A binder to this site on a bacterial bis(5'-adenosyl)-triphosphatase must recognize a chemically mixed surface. The site is built mostly from loops, where glutamates, glutamines and an arginine lie among prolines and other nonpolar side chains. Covering the nonpolar groups is generally favorable, but polar groups that lose their water in the process need new partners.

The target sequence is: MRCPFCSPALDQAQVILENVHCLFLQQPEPVLIGSGLIIPRQHRETLFDLTGEEWEATFSLLTQAKALLDQRYAPAGYNIGWNCGQVGGQEVFHAHLHVIPRYQDEPLAGKGIRYWLKQDSNKRSR

The binder is a nanobody (VHH) of 118 residues, with the starting sequence: EVQLVESGGGLVQPGGSLRLSCAASGFPIEDYIMSWVRQAPGKGLEWIGRIGFRDNTKYNPSLQSLVTISRDNSKNTLYLQMNSLRAEDTATYYCARVNVFNMEMQYWGQGTTVTVSS

Here is the predicted structure of the unmutated complex.
Amino acid sequence: MRCPFCSPALDQAQVILENVHCLFLQQPEPVLIGSGLIIPRQHRETLFDLTGEEWEATFSLLTQAKALLDQRYAPAGYNIGWNCGQVGGQEVFHAHLHVIPRYQDEPLAGKGIRYWLKQDSNKRSR
Amino acid sequence: EVQLVESGGGLVQPGGSLRLSCAASGFPIEDYIMSWVRQAPGKGLEWIGRIGFRDNTKYNPSLQSLVTISRDNSKNTLYLQMNSLRAEDTATYYCARVNVFNMEMQYWGQGTTVTVSS
């Protein structure tokens, strides 16, 4: 099995929350403290391949994950997002929603998901 | 036990080419994202590039015209091809396995030294 987010490759110790269609995965993270991933149980390449039921289950689990992260880490905000396709930065081709708590004392507090993408060095040469 | 062993370093003349190898054991390299980094004498680590799933590669923009990363899954070996070598490419070269959750390098080889000199 080559997909790290599918059975049997998936490390079950990383599963923190689950529902009928989705898992919330987490591991220790020294910079983005408390961050984790929500994935469908079925192998879907991107969010655009999710079924309607998988979409609903993703939002339901995200709500549970936010409640857990609020209780454990008391973050000041979140970045929530998908990387879709290699150009969008996707490196594991099993759909995964990043759930990233943010904290007031970060050096980058206030910088959102577009910050680095908007650098002049990222201008297309056309 | 996860092990990575780099080889193929040595003395090479300016303008020359060299292929470094990284023999992996304890895991199949095809199931992981693998990276190359280097450290010139007295300098910090410099990321060279990585090869990931579906053999997708990504390179440090300053090096991308000079290097190619590949792997041979049947030999469980990662490669770094370097061309048009210059004195500034003198460094110890390391391979590493990348953690797919945080994209940090978690297992490192001992390194192989490349010296570019006339």
């Amino acid at each position: 099995m080559r997909c790290p987010f599918c059975s049997p490759a998936l490390d079950q110790a990383q599963v923190i929350l689950e529902n009928v269609h989705c898992l919330f995965l987490q591991q220790p993270e020294p910079v983005l403290i408390g961050s984790g991933l929500i994935i469908p149980r079925q192998h879907r390449e991107t969010l655009f391949d999710l079924t309607g039921e998988e979409w609903e289950a993703t939002f339901s689990l995200l709500t549970q994950a936010k409640a857990l992260l609020d209780q454990r880490y008391a973050p000041a905000g979140y970045n929530i997002g998908w990387n879709c396709g290699q150009v969008g930065g996707q490196e594991v081709f099993h759909a995964h929603l990043h759930v990233i708590p943010r904290y007031q004392d970060e050096p980058l507090a206030g910088k959102g998901i577009r910050y680095w993408l908007k650098q002049d060095s990222n201008k297309r040469s056309r | 036990e996860v092990q990575l062993v780099e080889s193929g370093g040595g003395l090479v003349q300016p303008g020359g080419s060299l292929r470094l190898s990284c023999a992996a054991s304890g895991f199949p390299i095809e199931d992981y994202i693998m990276s190359w980094v280097r450290q010139a004498p007295g300098k910090g680590l410099e990321w060279i590039g990585r090869i990931g799933f579906r053999d997708n590669t990504k390179y440090n923009p300053s090096l991308q015209s000079l290097v190619t990363i590949s792997r041979d899954n049947s030999k469980n070996t990662l490669y770094l091809q370097m061309n048009s070598l210059r004195a500034e490419d003198t460094a110890t070269y390391y391979c590493a396995r990348v953690n797919v959750f945080n994209m940090e390098m978690q297992y490192w080889g001992q390194g192989t030294t490349v010296t570019v000199s006339s």

Residues are numbered sequentially along each chain, not by an antibody scheme. All structures and binding effects here are computed, with no experimental measurement. Each variant is made from the current lead, initially the starting design, and compared with it.

## Variant 1: Arg50 to Val

The binder's Arg50, in CDR2, forms a salt bridge with the target's Glu91. With valine in its place, predicted binding is far weaker. No reliable bound arrangement emerges, probably because a short hydrocarbon side chain can neither reach the carboxylate nor offer it a polar partner.

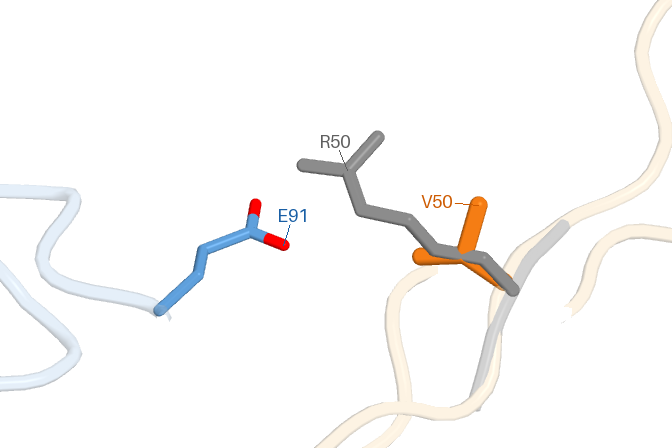
Arg50 to Val overlaid on the earlier pose beside target Glu91, with the old side chain gray, the new one orange and the target blue. Throughout, dashed lines are the polar contacts of just the one model drawn; the description keeps to bonds found in a majority of the models.

## Variant 2: Arg54 to Ala, Asn99 to Asp

Arg54 in CDR2 pairs with the target's Glu45 and rests against its Phe93, while Asn99 in CDR3 hydrogen-bonds to target Gln27. Together, the substitutions are expected to reduce affinity greatly. The new contacts cannot be placed. Alanine gives up arginine's charge and reach, and aspartate adds negative charge near a partly acidic surface, so either could be responsible.

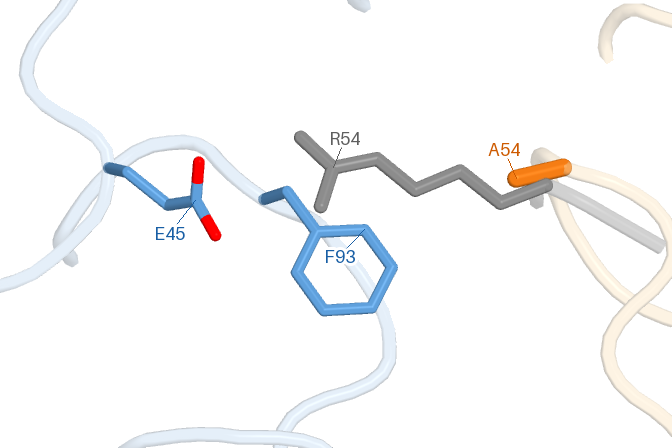
Arg54 to Ala, overlaid on the earlier pose, with target Glu45 and Phe93.

## Variant 3: Phe101 to Asn

Phe101 in CDR3 lies against a patch formed by the target's Phe5, Gln14, Leu25, Gln27 and Leu37. Asparagine here sharply reduces predicted binding and leaves the complex poorly defined. A small polar amide is presumably a poor cover for the leucines and the aromatic ring.

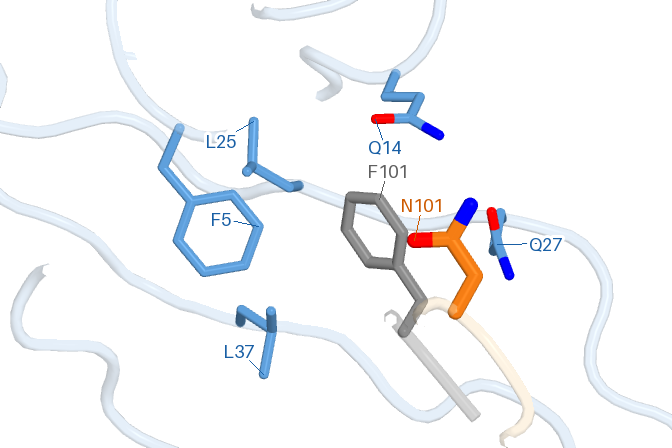
Phe101 to Asn, overlaid on the earlier pose, with target Phe5, Gln14, Leu25, Gln27 and Leu37.

## Variant 4: Arg50 to Lys, Phe53 to Thr

In CDR2, Arg50 pairs with target Glu91, and Phe53 covers target Pro4, Val92 and Phe93. Predicted binding of the double variant is much weaker, with no dependable geometry. Lysine keeps the charge but lacks arginine's flat array of hydrogen-bond donors, and threonine offers little nonpolar surface. The two effects cannot be separated.

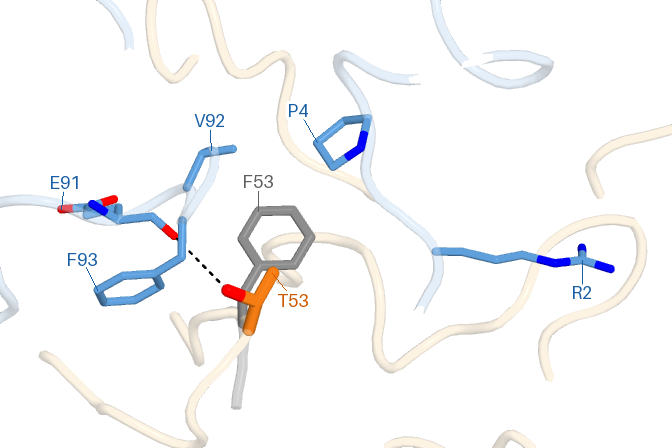
Phe53 to Thr near target Pro4, Val92 and Phe93.

## Variant 5: Arg54 to Lys, Asn99 to Ser

These substitutions shorten the binder's Arg54, which contacts target Glu45 and Phe93, and its Asn99, which bonds to target Gln27. Expected affinity falls steeply, and the binding mode becomes uncertain. Since charge and polarity are preserved, length or shape probably matters at one or both positions.

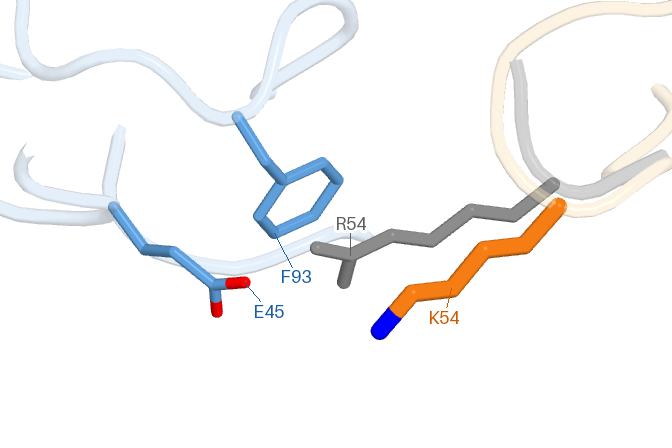
Arg54 to Lys beside target Glu45 and Phe93.

## Variant 6: Phe53 to His, Asn102 to Arg

The binder's Phe53 sits on target Pro4, Val92 and Phe93, whereas Asn102 in CDR3 only grazes target Gln27, Pro28 and Glu29. Predicted binding is greatly reduced. Without a settled complex the cause is open: histidine may be too polar for the patch, or arginine too bulky for its position.

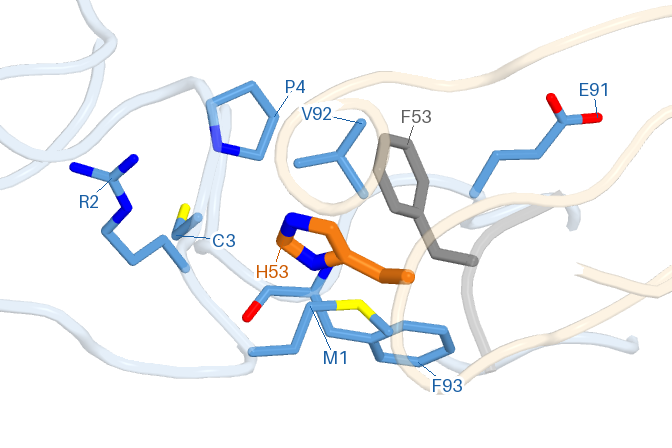
Phe53 to His among target residues including Pro4, Val92 and Phe93.

## Variant 7: Asn56 to Arg, Phe101 to Leu

Asn56 in CDR2 leans on target Gln86, and the binder's Phe101 occupies the patch around target Leu25 and Leu37. This pair is expected to reduce affinity severely, and it yields no trustworthy contacts. Arginine may fit poorly, or leucine, although nonpolar, may have an unsuitable shape.

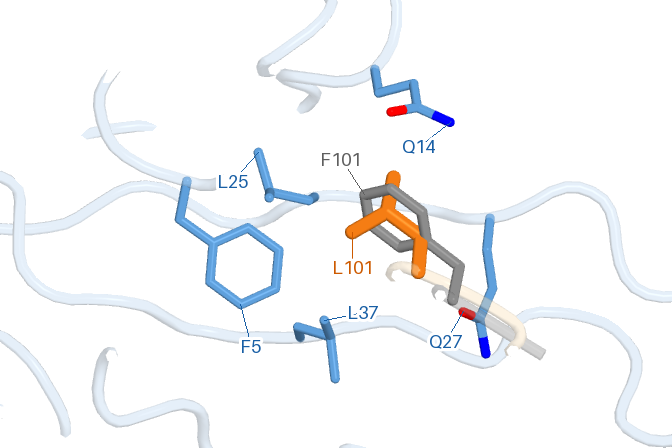
Phe101 to Leu with target Phe5, Gln14, Leu25, Gln27 and Leu37.

## Variant 8: Arg50 to Tyr, Arg54 to Met

The binder's Arg50 and Arg54 form salt bridges with target Glu91 and Glu45, respectively. When both are replaced, predicted binding is far weaker and the nanobody has no clear placement. Leaving both glutamates without these positive partners is a likely cause.

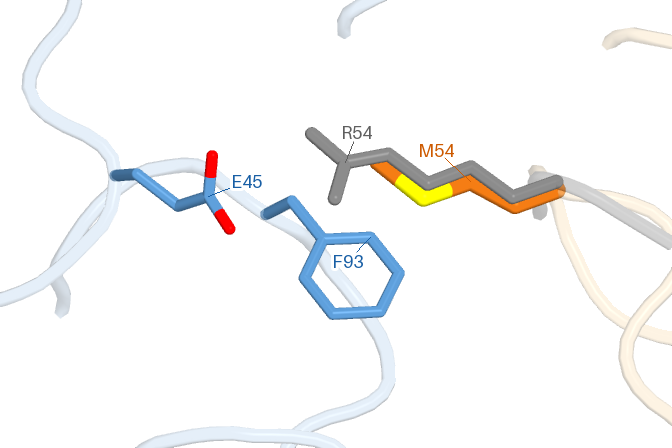
Arg54 to Met, overlaid on the earlier pose, with target Glu45 and Phe93.

## Variant 9: Asp31 to Arg, Asn102 to Thr

Asp31 in CDR1 forms a salt bridge with target Arg2, and the binder's Asn102 skims the target loop from Gln27 to Glu29. The result is a large reduction in predicted binding. The geometry is unresolved, but repulsion between the new arginine and target Arg2 is plausible, though this variant does not isolate it.

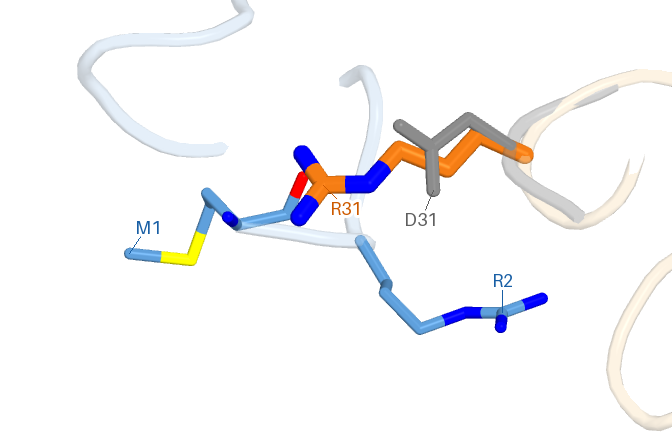
Asp31 to Arg, overlaid on the earlier pose, with target Met1 and Arg2.

## Variant 10: Ile33 to Val

Ile33 in CDR1 makes only marginal contact with target Glu91, and valine is one carbon smaller. Predicted binding is much weaker, with no well-defined complex. The contacts do not explain so large an effect. The starting design is still the current lead.

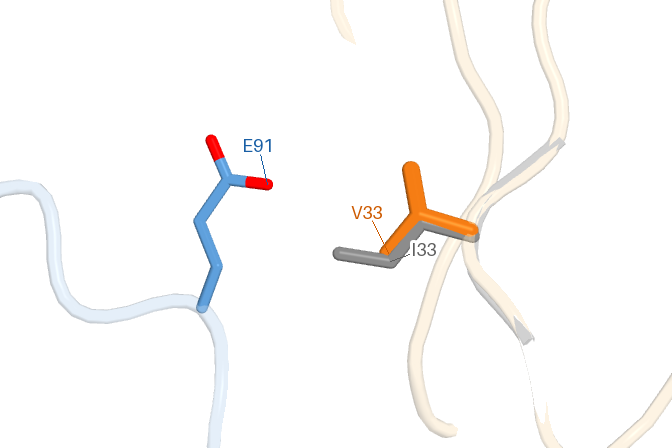
Ile33 to Val, overlaid on the earlier pose, with target Glu91.

## Variant 11: Asn56 to Ile

The binder's Asn56, which rests on target Gln86, exchanges its amide for a branched hydrocarbon. Predicted binding is improved, and this variant becomes the current lead.

Ile56 keeps the contact with target Gln86 and also reaches target Phe93, so added nonpolar burial is the likely benefit. Elsewhere, the binder's Lys58 comes against target Glu91, while its Asp31 loses the salt bridge to target Arg2. That bridge therefore seems dispensable.

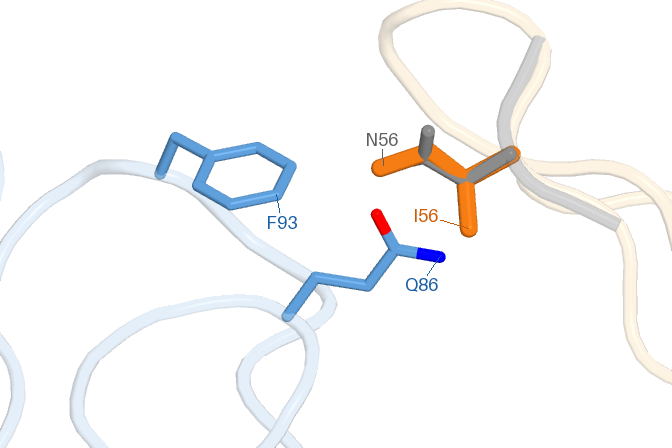
Asn56 to Ile with target Gln86 and Phe93.

## Variant 12: Phe53 to Met

In the current lead, Phe53 contacts the target's Met1, Pro4, Val92 and Phe93. Methionine is expected to reduce affinity and is not kept. It touches the same residues, which suggests that a broad, rigid ring fits them better than a flexible chain does.

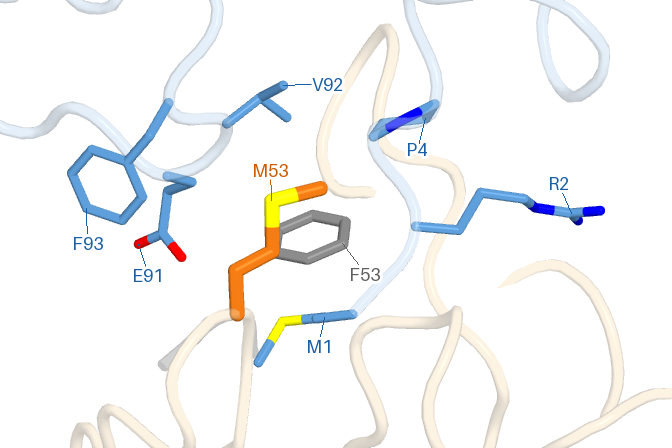
Phe53 to Met near target Met1, Pro4, Val92 and Phe93.

## Variant 13: Arg50 to Tyr

The binder's Arg50, the salt-bridge partner of target Glu91, becomes tyrosine, now as a single substitution. Predicted binding is weaker, so arginine stays. Tyr50 lies against target Glu91 and hydrogen-bonds to it, but the binder's Lys58 loses its contact with that glutamate. A neutral donor apparently replaces the charge pair only in part.

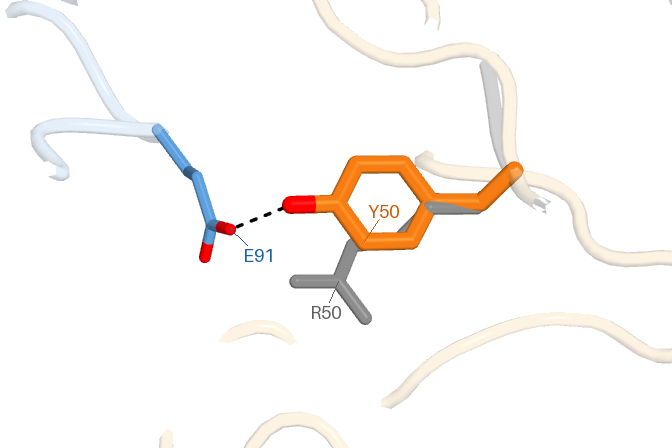
Arg50 to Tyr beside target Glu91.

## Variant 14: Glu104 to Leu, Met105 to Pro

Glu104 in CDR3 touches target Pro30 and sits close to the like charge of target Glu29. Its neighbor Met105 has no lasting contact with the target. The substitutions are expected to enhance affinity, and both pass into the current lead.

Leu104 only brushes target Pro30, and Pro105 makes no persistent contact, so new packing is an unlikely explanation. Relief of charge repulsion is plausible, as is stiffening of the loop by proline, but neither substitution can be credited alone.

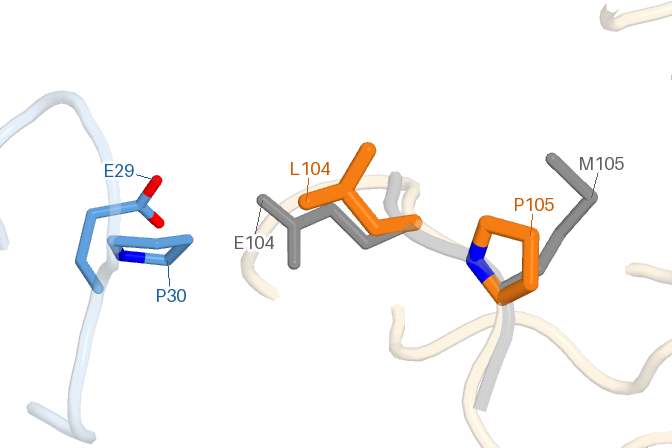
Glu104 to Leu and Met105 to Pro with target Glu29 and Pro30.

## Variant 15: Tyr32 to Arg

Tyr32 in CDR1 has a glancing contact with target Arg2. With arginine, predicted binding is essentially unchanged, and the current lead keeps tyrosine. Arg32 finds no steady partner on the target, consistent with a peripheral position.

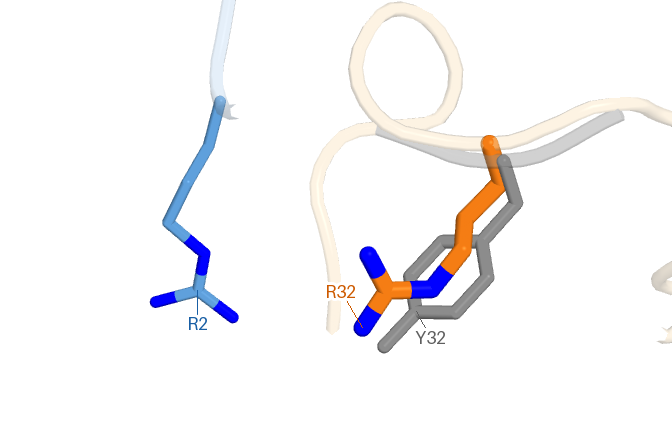
Tyr32 to Arg with target Arg2.

## Variant 16: Arg54 to Trp, Ile56 to Asn

Both binder residues contact target Phe93. Arg54 also pairs with target Glu45, and Ile56 meets target Gln86. Predicted binding is far weaker, no dependable complex is found, and the variant is set aside. Asparagine undoes the favorable substitution of variant 11, and tryptophan, which cannot form a salt bridge, may add to the loss.

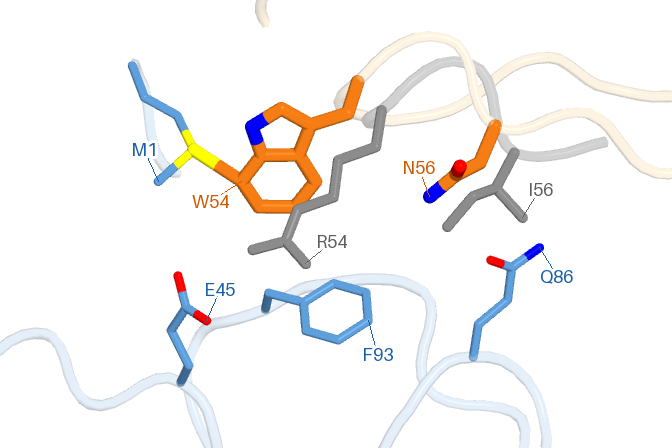
Arg54 to Trp and Ile56 to Asn with target Met1, Glu45, Gln86 and Phe93.

## Variant 17: Phe101 to Ile, Asn102 to Thr

The binder's Phe101 covers target Phe5, Gln14, Leu25, Gln27 and Leu37, while its Asn102 lightly touches target Glu29 and Pro30. Predicted binding is stronger, and both substitutions are carried forward.

Ile101 gives up target Phe5, gains target Gln26 and keeps the other contacts. Thr102 settles against target Gln27 and Glu29, and the binder's Asn99 loses its hydrogen bond to target Gln27. The two beta-branched side chains may together follow this stretch of the target more closely, although their separate contributions are unknown. Threonine's acceptance here also points toward Asp31 to Arg as the trouble in variant 9.

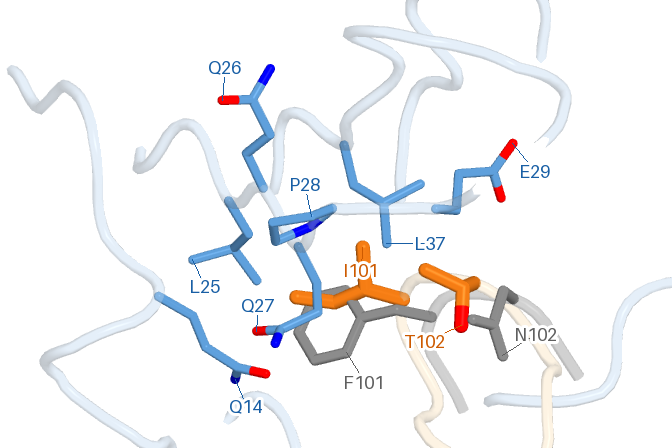
Phe101 to Ile and Asn102 to Thr with target Gln14, Leu25, Gln26, Gln27, Glu29 and Leu37.

## The resulting design

Variant 17 is the best of the series, with predicted binding far stronger than that of the starting design and a well-defined modelled interface. It carries Asn56 to Ile, Phe101 to Ile, Asn102 to Thr, Glu104 to Leu and Met105 to Pro.

Its sequence is: EVQLVESGGGLVQPGGSLRLSCAASGFPIEDYIMSWVRQAPGKGLEWIGRIGFRDITKYNPSLQSLVTISRDNSKNTLYLQMNSLRAEDTATYYCARVNVITMLPQYWGQGTTVTVSS

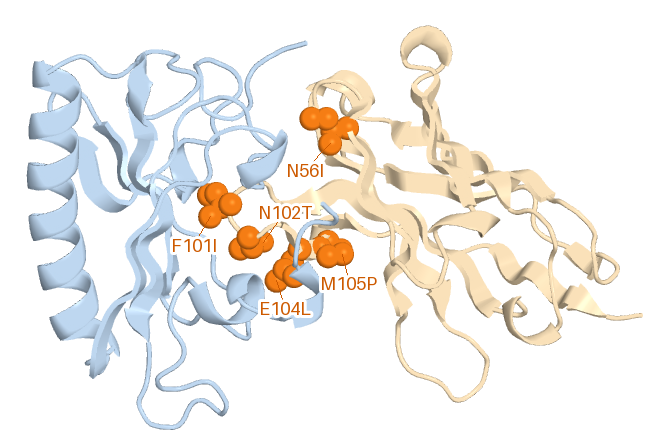
The final complex, with the target pale blue, the binder pale orange and the side chains that differ from the start as orange spheres.

## What the target asks of a binder

The predictions favor an interface carried mainly by CDR2 and CDR3. In CDR2, positive side chains meet the target's glutamates: Arg50 and Lys58 pair with target Glu91, and Arg54 with target Glu45. Beside them, an aromatic ring at binder position 53 and a branched hydrocarbon at 56 cover the surface around target Phe93. Every variant lacking Arg50, Phe53 or Arg54 has weaker predicted binding, although Arg54 is never changed alone.

In CDR3, the predictions favor a nonpolar residue at 101 against target Leu25 and Leu37, and it need not be aromatic: isoleucine, accompanied by threonine at 102, does best. Leucine at 104 with proline at 105 is preferred to the pair that puts an acid near target Glu29. In the final model, the binder's Asn99 hydrogen-bonds to target Gln14, its Val100 covers target Pro4, Phe5 and Val92, and its Met103 rests on target Glu91, but none of these is tested singly.

The predictions argue against removing the CDR2 arginines, placing small polar groups on either nonpolar patch, shortening the binder's Ile33 and, less certainly, putting a positive charge at binder position 31, opposite target Arg2.